Target, intestinal fatty acid-binding protein: MAFDGTWKVDRNENYEKFMEKMGINVVKRKLGAHDNLKLTITQEGNKFTVKESSNFRNIDVVFELGVDFAYSLADGTELTGTWTMEGNKLVGKFKRVDNGKELIAVREISGNELIQTYTYEGVEAKRIFKKE

Starting antibody Fv: VH: EVQLVESGAEVKKPGSSVKVSCKASGDSFSKYAYSWVRQAPGQGLEWMGGISLEYDYTNYAQKFQGRVTITADESTSTAYMELSSLRSEDTAVYYCARIQKLKDKDGFPHLEMDVWGQGTTVTVSS VL: QSALTQPASVSGSLGQSVTISCTGSSSRKGVSRHKSWYQQHPGKAPNLMIYDTNRASGVSNRFSGSKSGNTASLTISGLQAEDEADYYCSSRQFFPTYVFGGGTKLTVL

Predicted starting complex, target first:
Amino acid sequence: MAFDGTWKVDRNENYEKFMEKMGINVVKRKLGAHDNLKLTITQEGNKFTVKESSNFRNIDVVFELGVDFAYSLADGTELTGTWTMEGNKLVGKFKRVDNGKELIAVREISGNELIQTYTYEGVEAKRIFKKE
Amino acid sequence: EVQLVESGAEVKKPGSSVKVSCKASGDSFSKYAYSWVRQAPGQGLEWMGGISLEYDYTNYAQKFQGRVTITADESTSTAYMELSSLRSEDTAVYYCARIQKLKDKDGFPHLEMDVWGQGTTVTVSS
Amino acid sequence: QSALTQPASVSGSLGQSVTISCTGSSSRKGVSRHKSWYQQHPGKAPNLMIYDTNRASGVSNRFSGSKSGNTASLTISGLQAEDEADYYCSSRQFFPTYVFGGGTKLTVL
């Protein structure tokens, strides 16, 4: 499947400003910018399995397209929302439990890169991964 | 071979403080992180806090926030844990543990407490 | 404080197998943290046995880790007398933060 594989974060764009808008303190923002994040993604039908590994945590994430689930960001921010496929893009529409504000995550493939775009309260950031 | 040697047993009165040391043998002390874990008599393991020398930050369990201070001295390769305002329920064995990057079979790093000190018994009694 | 649930005790006979479970928070559907296992003999420091499903260096292949959803399992095969100990599961929050389960006392009959 198009997203299948192991993806290592290569570079970030505007990620520190995004984390600042999310209310993440300066120490955690600096750490998050250099977290060495790896994702191993496996898709089987509508079910995605994502193994996340970074300097700061190791988790397994399982979701189904169109099915609500709960997710915790590394800093402890709780999200609820749903992933869907919109064309060739994996679109996650989430709300923060603590304030009800929306966070949009989009994953798409561009050549040998996976591009993850976050949008929160008018701030857009990208995390770009290369396939290993 | 890395070893962690902790300071000796302590008997303290309520309201006082204790500072336990944890000396690491070997090179590269600043490349690691260290946890402090305690165990009251007949009880389970309880994480208190940790310090990352590599990333230069410290975090504490909420239960101990405000009473625990964790520091390190790179020149002596020694981590410290200080617990203040001691109570009888702080009677426990206090362990230090080194946090090491261990790779899994897929090459993913895991940060695990792979080396432990021998434990320091702290008794708080009036 | 612990979000990890273990049975208080398990027992098994010499030469048999035993499995100890560790279940994380049930409120976060679809997300599970990797878990690790520690063995502790009386009066001794804990010893890392398993991280996620991998054996730590020097650990006998009689010890194996598995997982399903938010539950990790430690299986000890060919039980020996020295396996009688307390076993703790652990998970890592935002590094260097860790959480331990309540522990499981293994009795070898």

The site centres on the target's strands and connecting loop from Lys51 to Val62. CDR-L1 pairs with the backbone of the Asn58–Val62 strand, CDR-H3 covers Lys38, Lys51 and Ser53, and CDR-L3 and CDR-H2 meet the Asn55–Phe56 loop and helical Leu31.

Binder residues are marked VH or VL, and unmarked ones belong to the target. Numbering is sequential along each chain. All structures and binding effects here are computed, with none measured.

## Candidate 1: VL 92 and 94

Serine goes in place of VL Arg92, which hydrogen-bonds to Asn55, Phe56 and Asn58, and valine in place of VL Phe94, which touches Lys28, Leu31, Phe56 and Ala74. The pair is predicted to diminish binding relative to the starting baseline. Serine only grazes Phe56 and valine keeps just Ala74, so both may be too short.

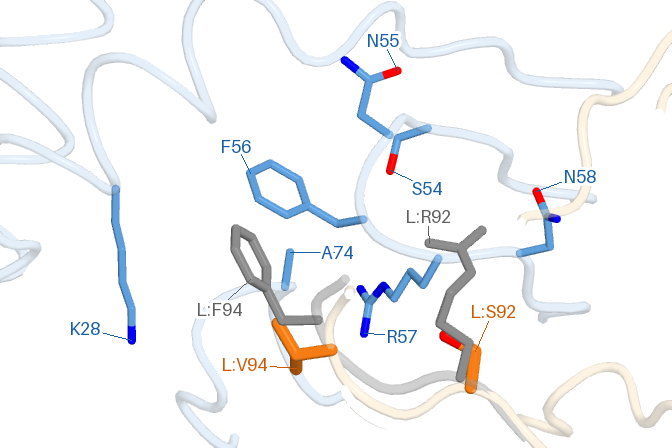
VL Ser92 and VL Val94 (orange) replace the old side chains (gray) near target Phe56, Asn58 and Ala74 (blue). Only one of the repeated predictions is pictured each time, with dashes for its possible hydrogen bonds; a bond that most other predictions lack is treated as absent in the text.

## Candidate 2: VH 57 and 108

This candidate has proline in place of VH Tyr57, which rests on Leu31, and lysine in place of VH Phe108, which lies against Thr6, Lys38, Lys51 and Ser53. It is predicted to bind much worse, and its placement is uncertain. Repulsion between lysines or a proline-distorted CDR-H2 could be responsible.

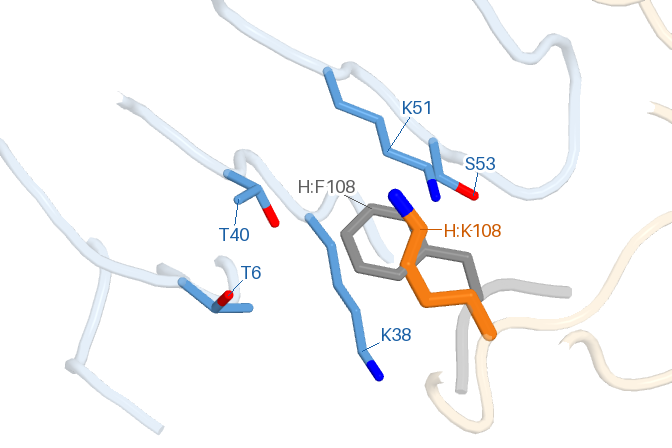
Lysine in place of VH Phe108, overlaid on the baseline pose near Lys38 and Lys51.

## Candidate 3: VH 108 and 110

Tyrosine in place of VH Phe108, beside Lys38 and Lys51, accompanies glutamine in place of VH His110, which touches Asn58. The candidate comes out far behind in the prediction. No reliable complex emerges, so contacts cannot explain the loss.

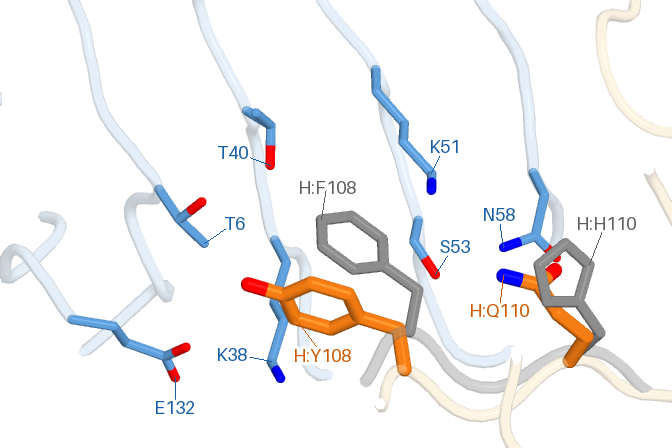
VH Tyr108 and VH Gln110, overlaid on the baseline pose near Lys38, Lys51 and Asn58.

## Candidate 4: VH 111 and VL 95

The changes are tryptophan in place of VH Leu111, which contacts Asn55, and serine in place of VL Phe95, which lies against Phe56 and bonds to its backbone. A much weaker binder is expected. The model finds no dependable arrangement, perhaps because tryptophan crowds the loop or serine removes an aromatic contact.

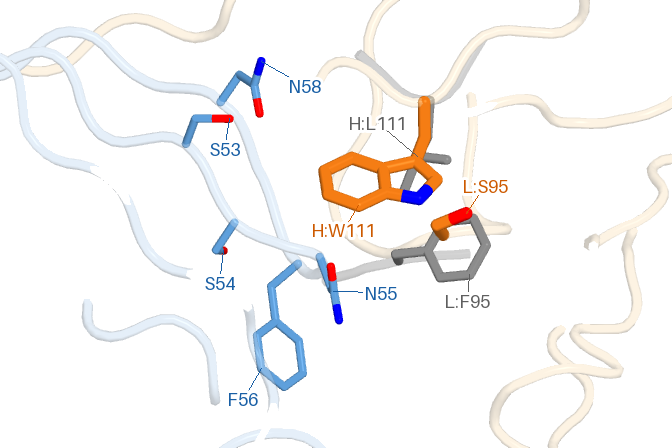
VH Trp111 and VL Ser95 near Asn55 and Phe56.

## Candidate 5: VH 109

Threonine stands in place of VH Pro109, whose backbone hydrogen-bonds to Ser53 and Asn58. Predicted binding is about the same, and proline stays. The Asn58 bond persists without the one to Ser53, suggesting that neither the ring nor that second bond is essential.

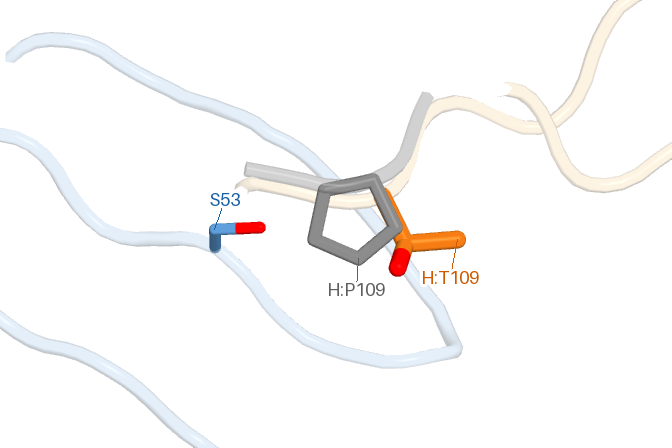
Threonine in place of VH Pro109, beside Ser53.

## Candidate 6: VL 34

Asparagine goes in place of VL His34, which touches Lys51, Asn58 and Ile59 and hydrogen-bonds to Asp60. The candidate comes out level in the prediction and is not kept. Asparagine retains only the packing and backbone pairing with Asn58, which may be what matters here.

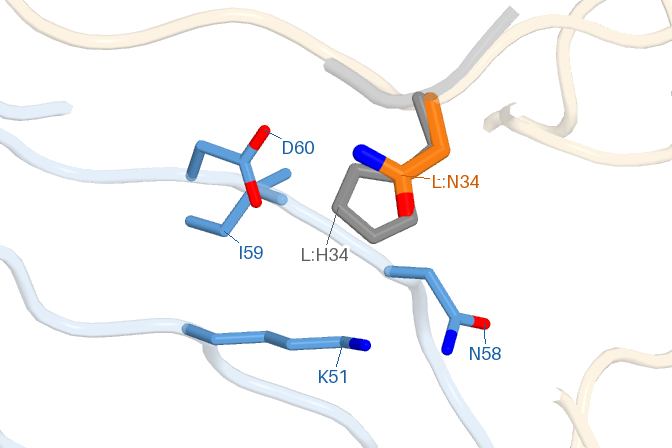
Asparagine in place of VL His34, near Lys51, Asn58 and Asp60.

## Candidate 7: VL 31

The change is lysine in place of VL Val31, which nestles among Ile59, Val61 and Tyr71. It is predicted to destabilize the complex severely. The binder cannot be placed reliably, probably because a long, charged side chain suits this hydrophobic patch poorly.

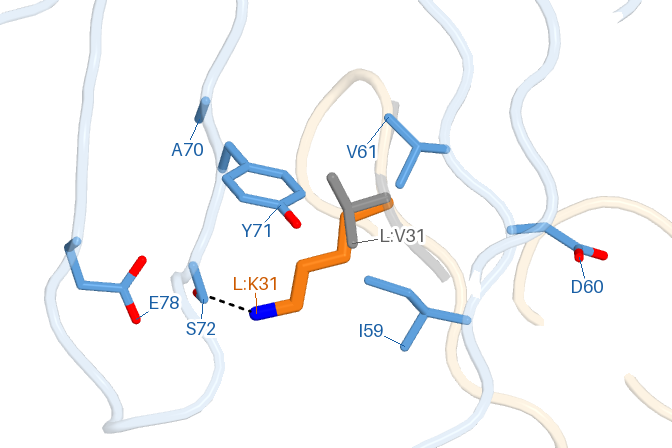
Lysine in place of VL Val31, near Ile59, Val61 and Tyr71.

## Candidate 8: VH 57 and VL 30

Glutamine in place of VH Tyr57, a contact for Leu31, joins isoleucine in place of VL Gly30, which pairs with the Val62 backbone. Together they are predicted to diminish binding sharply. The resulting geometry is uncertain, and either lost aromatic packing or a strained CDR-L1 might contribute.

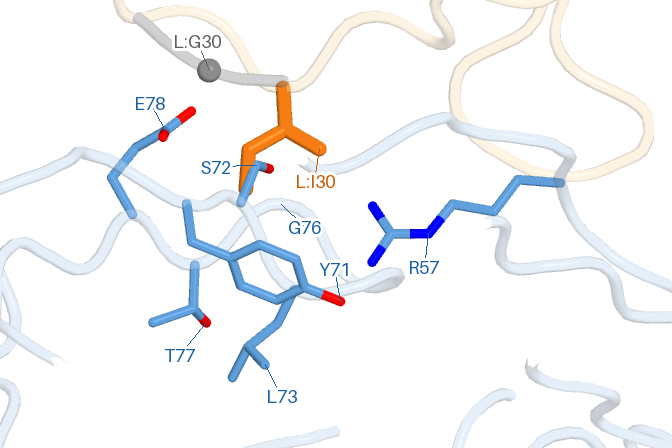
Isoleucine in place of VL Gly30, overlaid on the baseline pose with Tyr71, Ser72 and Glu78.

## Candidate 9: VH 108

Asparagine goes in place of VH Phe108, whose ring spans Thr6, Lys38, Lys51 and Ser53. This is predicted to boost binding and becomes the baseline. Asparagine touches only Ser53, so the gain may come from no longer covering polar groups with a nonpolar ring.

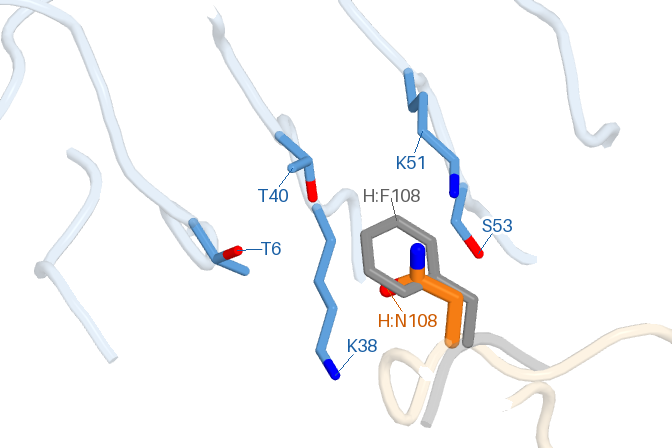
Asparagine in place of VH Phe108, near Lys38, Lys51 and Ser53.

## Candidate 10: VH 108

This candidate puts tryptophan in place of VH Asn108, the neighbour of Ser53. It is expected to be a much weaker binder. Tryptophan also reaches Thr6, Lys38, Thr40 and Lys51, but VH Asp106 loses its salt bridge to Lys51. The bulky ring probably disrupts this polar surface.

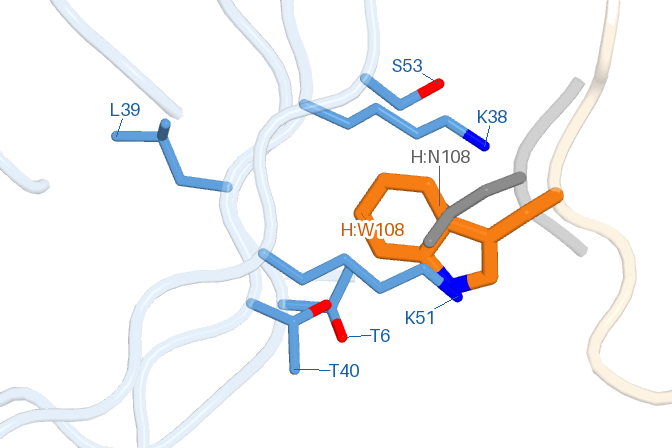
Tryptophan in place of VH Asn108, near Lys38, Thr40 and Lys51.

## Candidate 11: VL 32

Threonine stands in place of VL Ser32, which pairs with the Asp60 backbone. Predicted binding is essentially unchanged, and the baseline stays. The pairing survives, as suits a contact made by main-chain atoms.

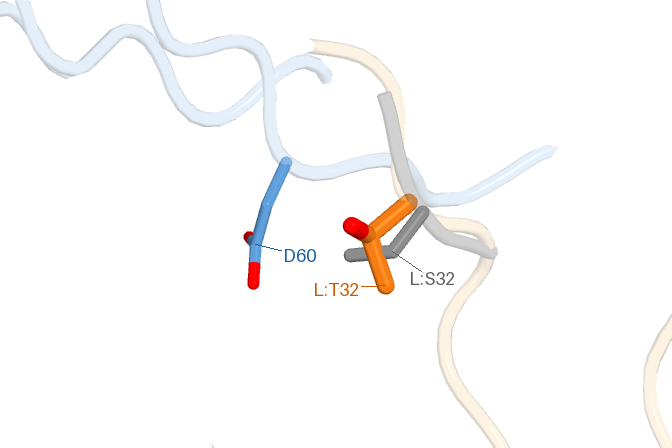
Threonine in place of VL Ser32, beside Asp60.

## Candidate 12: VH 108 and VL 32

Histidine in place of VH Asn108, against Ser53, is combined with threonine in place of VL Ser32, opposite Asp60. The candidate comes out ahead in the prediction, and both changes enter the baseline. Histidine lies across Lys38–Thr40 and Lys51–Ser53, hydrogen-bonding to Thr40 and Ser53. Since threonine alone is neutral, the gain likely comes from this compact ring that both packs and satisfies polar partners.

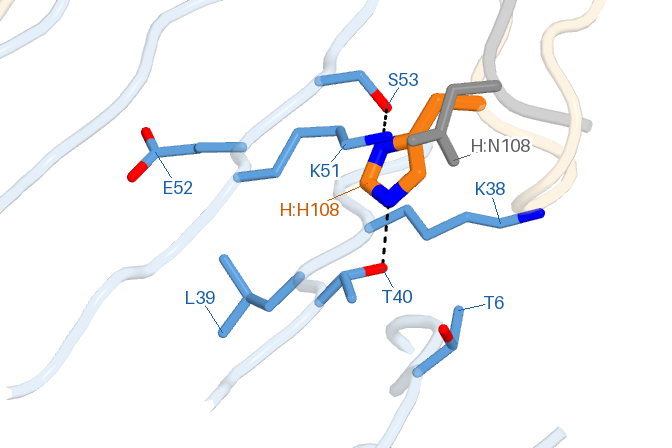
Histidine in place of VH Asn108, near Thr40 and Ser53.

## Candidate 13: VH 108

Phenylalanine goes in place of VH His108, the hydrogen-bond partner of Thr40 and Ser53. The candidate is predicted to bind far worse. Phenylalanine covers much of the same surface but makes neither bond, which points to the value of histidine's ring nitrogens.

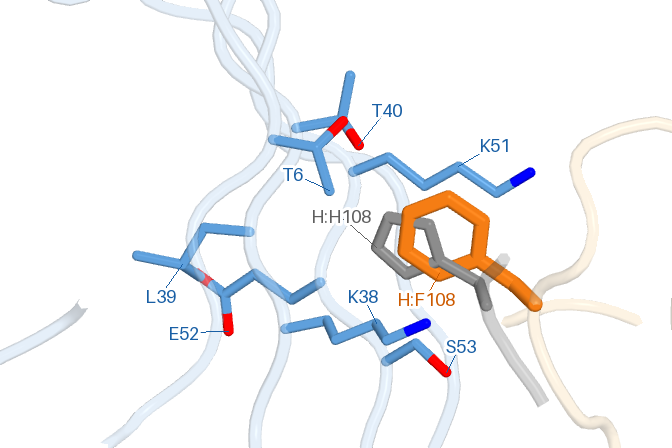
Phenylalanine in place of VH His108, near Thr40 and Ser53.

## Candidate 14: VH 108 and VL 34

Phenylalanine in place of VH His108, bonded to Thr40 and Ser53, comes with glutamate in place of VL His34, which contacts Lys51 and Asn58–Asp60. The pair is predicted to destabilize the complex. The bonds from VH His108 disappear, glutamate engages only Asn58, and VH Asp106 loses its Lys51 salt bridge. The contacts do not clearly explain why the drop is milder than with phenylalanine alone.

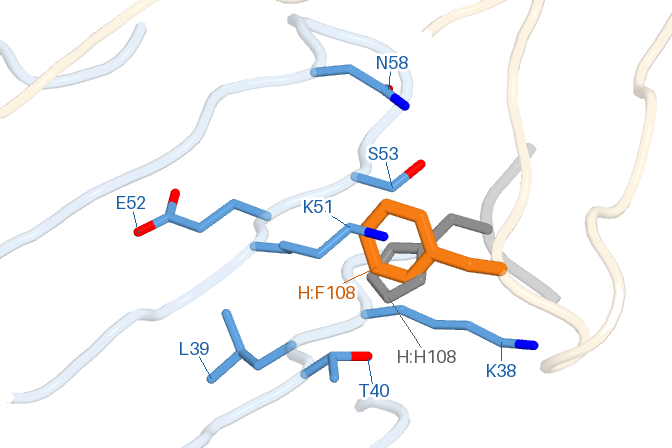
Phenylalanine in place of VH His108, with Lys38, Lys51 and Asn58.

## Candidate 15: VL 28 and 33

Lysine goes in place of VL Arg28, which touches Ala70 and forms a salt bridge with Glu78, and tyrosine in place of VL Arg33, which sits close to Arg57. This is expected to be a stronger binder and becomes the baseline. Lysine keeps the bridge, while tyrosine hydrogen-bonds to Arg57 and rests against it and Ile59. Relief of charge repulsion is a plausible cause, though neither change is tested alone.

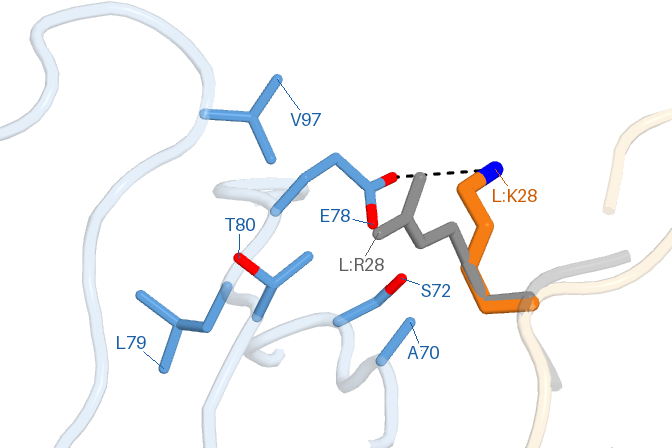
Lysine in place of VL Arg28, near Ala70 and Glu78.

## Candidate 16: VL 30 and 92

The changes are lysine in place of VL Gly30, paired with Val62, and proline in place of VL Arg92, which hydrogen-bonds to Asn58 and the Ser54–Phe56 backbone. The candidate comes out behind in the prediction. Lysine keeps the pairing and adds contact with Val62 and Phe69, but proline makes no lasting contact. Losing the arginine's bonds is the likelier cause.

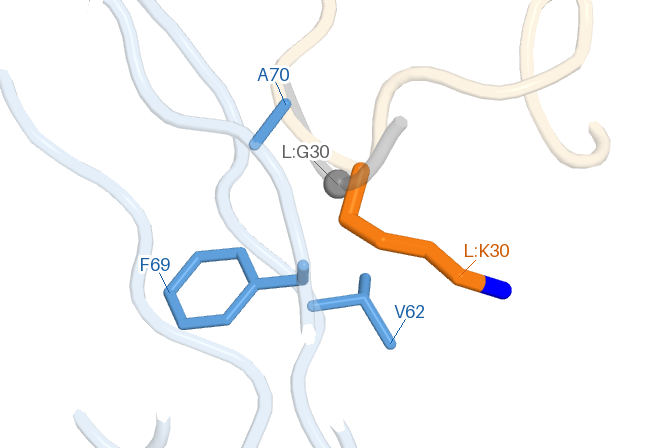
Lysine in place of VL Gly30, near Val62 and Phe69.

## Candidate 17: VH 107 and VL 28

Asparagine in place of VH Gly107, whose backbone bonds to Lys38, accompanies isoleucine in place of VL Lys28, the salt-bridge partner of Glu78. Predicted binding holds steady, and neither change is kept. The Lys38 bond remains, and isoleucine's packing against Ala70, Tyr71 and Glu78 may offset the lost bridge.

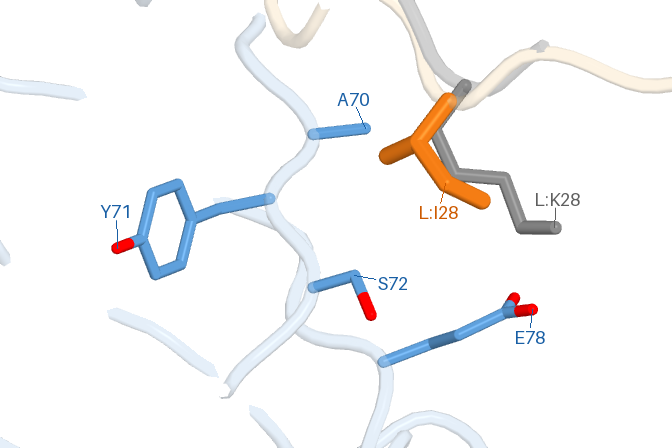
Isoleucine in place of VL Lys28, near Ala70, Tyr71 and Glu78.

## The resulting design

Candidate 15 is the best overall and is predicted to bind far better than the start. It carries VH His108, VL Lys28, VL Thr32 and VL Tyr33.

Its sequence: VH: EVQLVESGAEVKKPGSSVKVSCKASGDSFSKYAYSWVRQAPGQGLEWMGGISLEYDYTNYAQKFQGRVTITADESTSTAYMELSSLRSEDTAVYYCARIQKLKDKDGHPHLEMDVWGQGTTVTVSS VL: QSALTQPASVSGSLGQSVTISCTGSSSKKGVTYHKSWYQQHPGKAPNLMIYDTNRASGVSNRFSGSKSGNTASLTISGLQAEDEADYYCSSRQFFPTYVFGGGTKLTVL

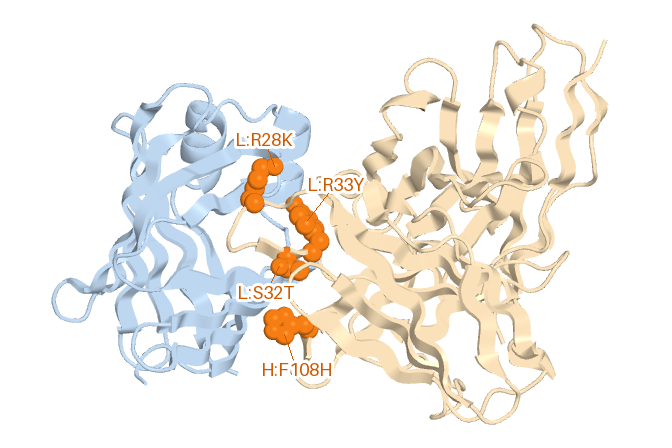
The final complex, with the target pale blue, the binder pale orange and the changed side chains as orange spheres.

## What this target wants

The predictions favor a compact polar side chain at VH 108, ideally histidine bonding to Thr40 and Ser53, with VH Asp104 and VH Asp106 nearby to pair with Lys51. Along the Asn58–Val62 strand they favor backbone pairing by CDR-L1, a small hydrophobic residue at VL 31 and, probably, an uncharged aromatic at VL 33 facing Arg57. VL 32, VL 34 and VH 109 each tolerate the single change tried.

Around the Asn55–Phe56 loop, the predictions favor keeping VL Arg92 for hydrogen bonds and VL Phe94, VL Phe95, VH Tyr57 and VH Leu111 for packing, although this rests on paired changes. The clearest things to avoid are phenylalanine or tryptophan at VH 108 and lysine at VL 31.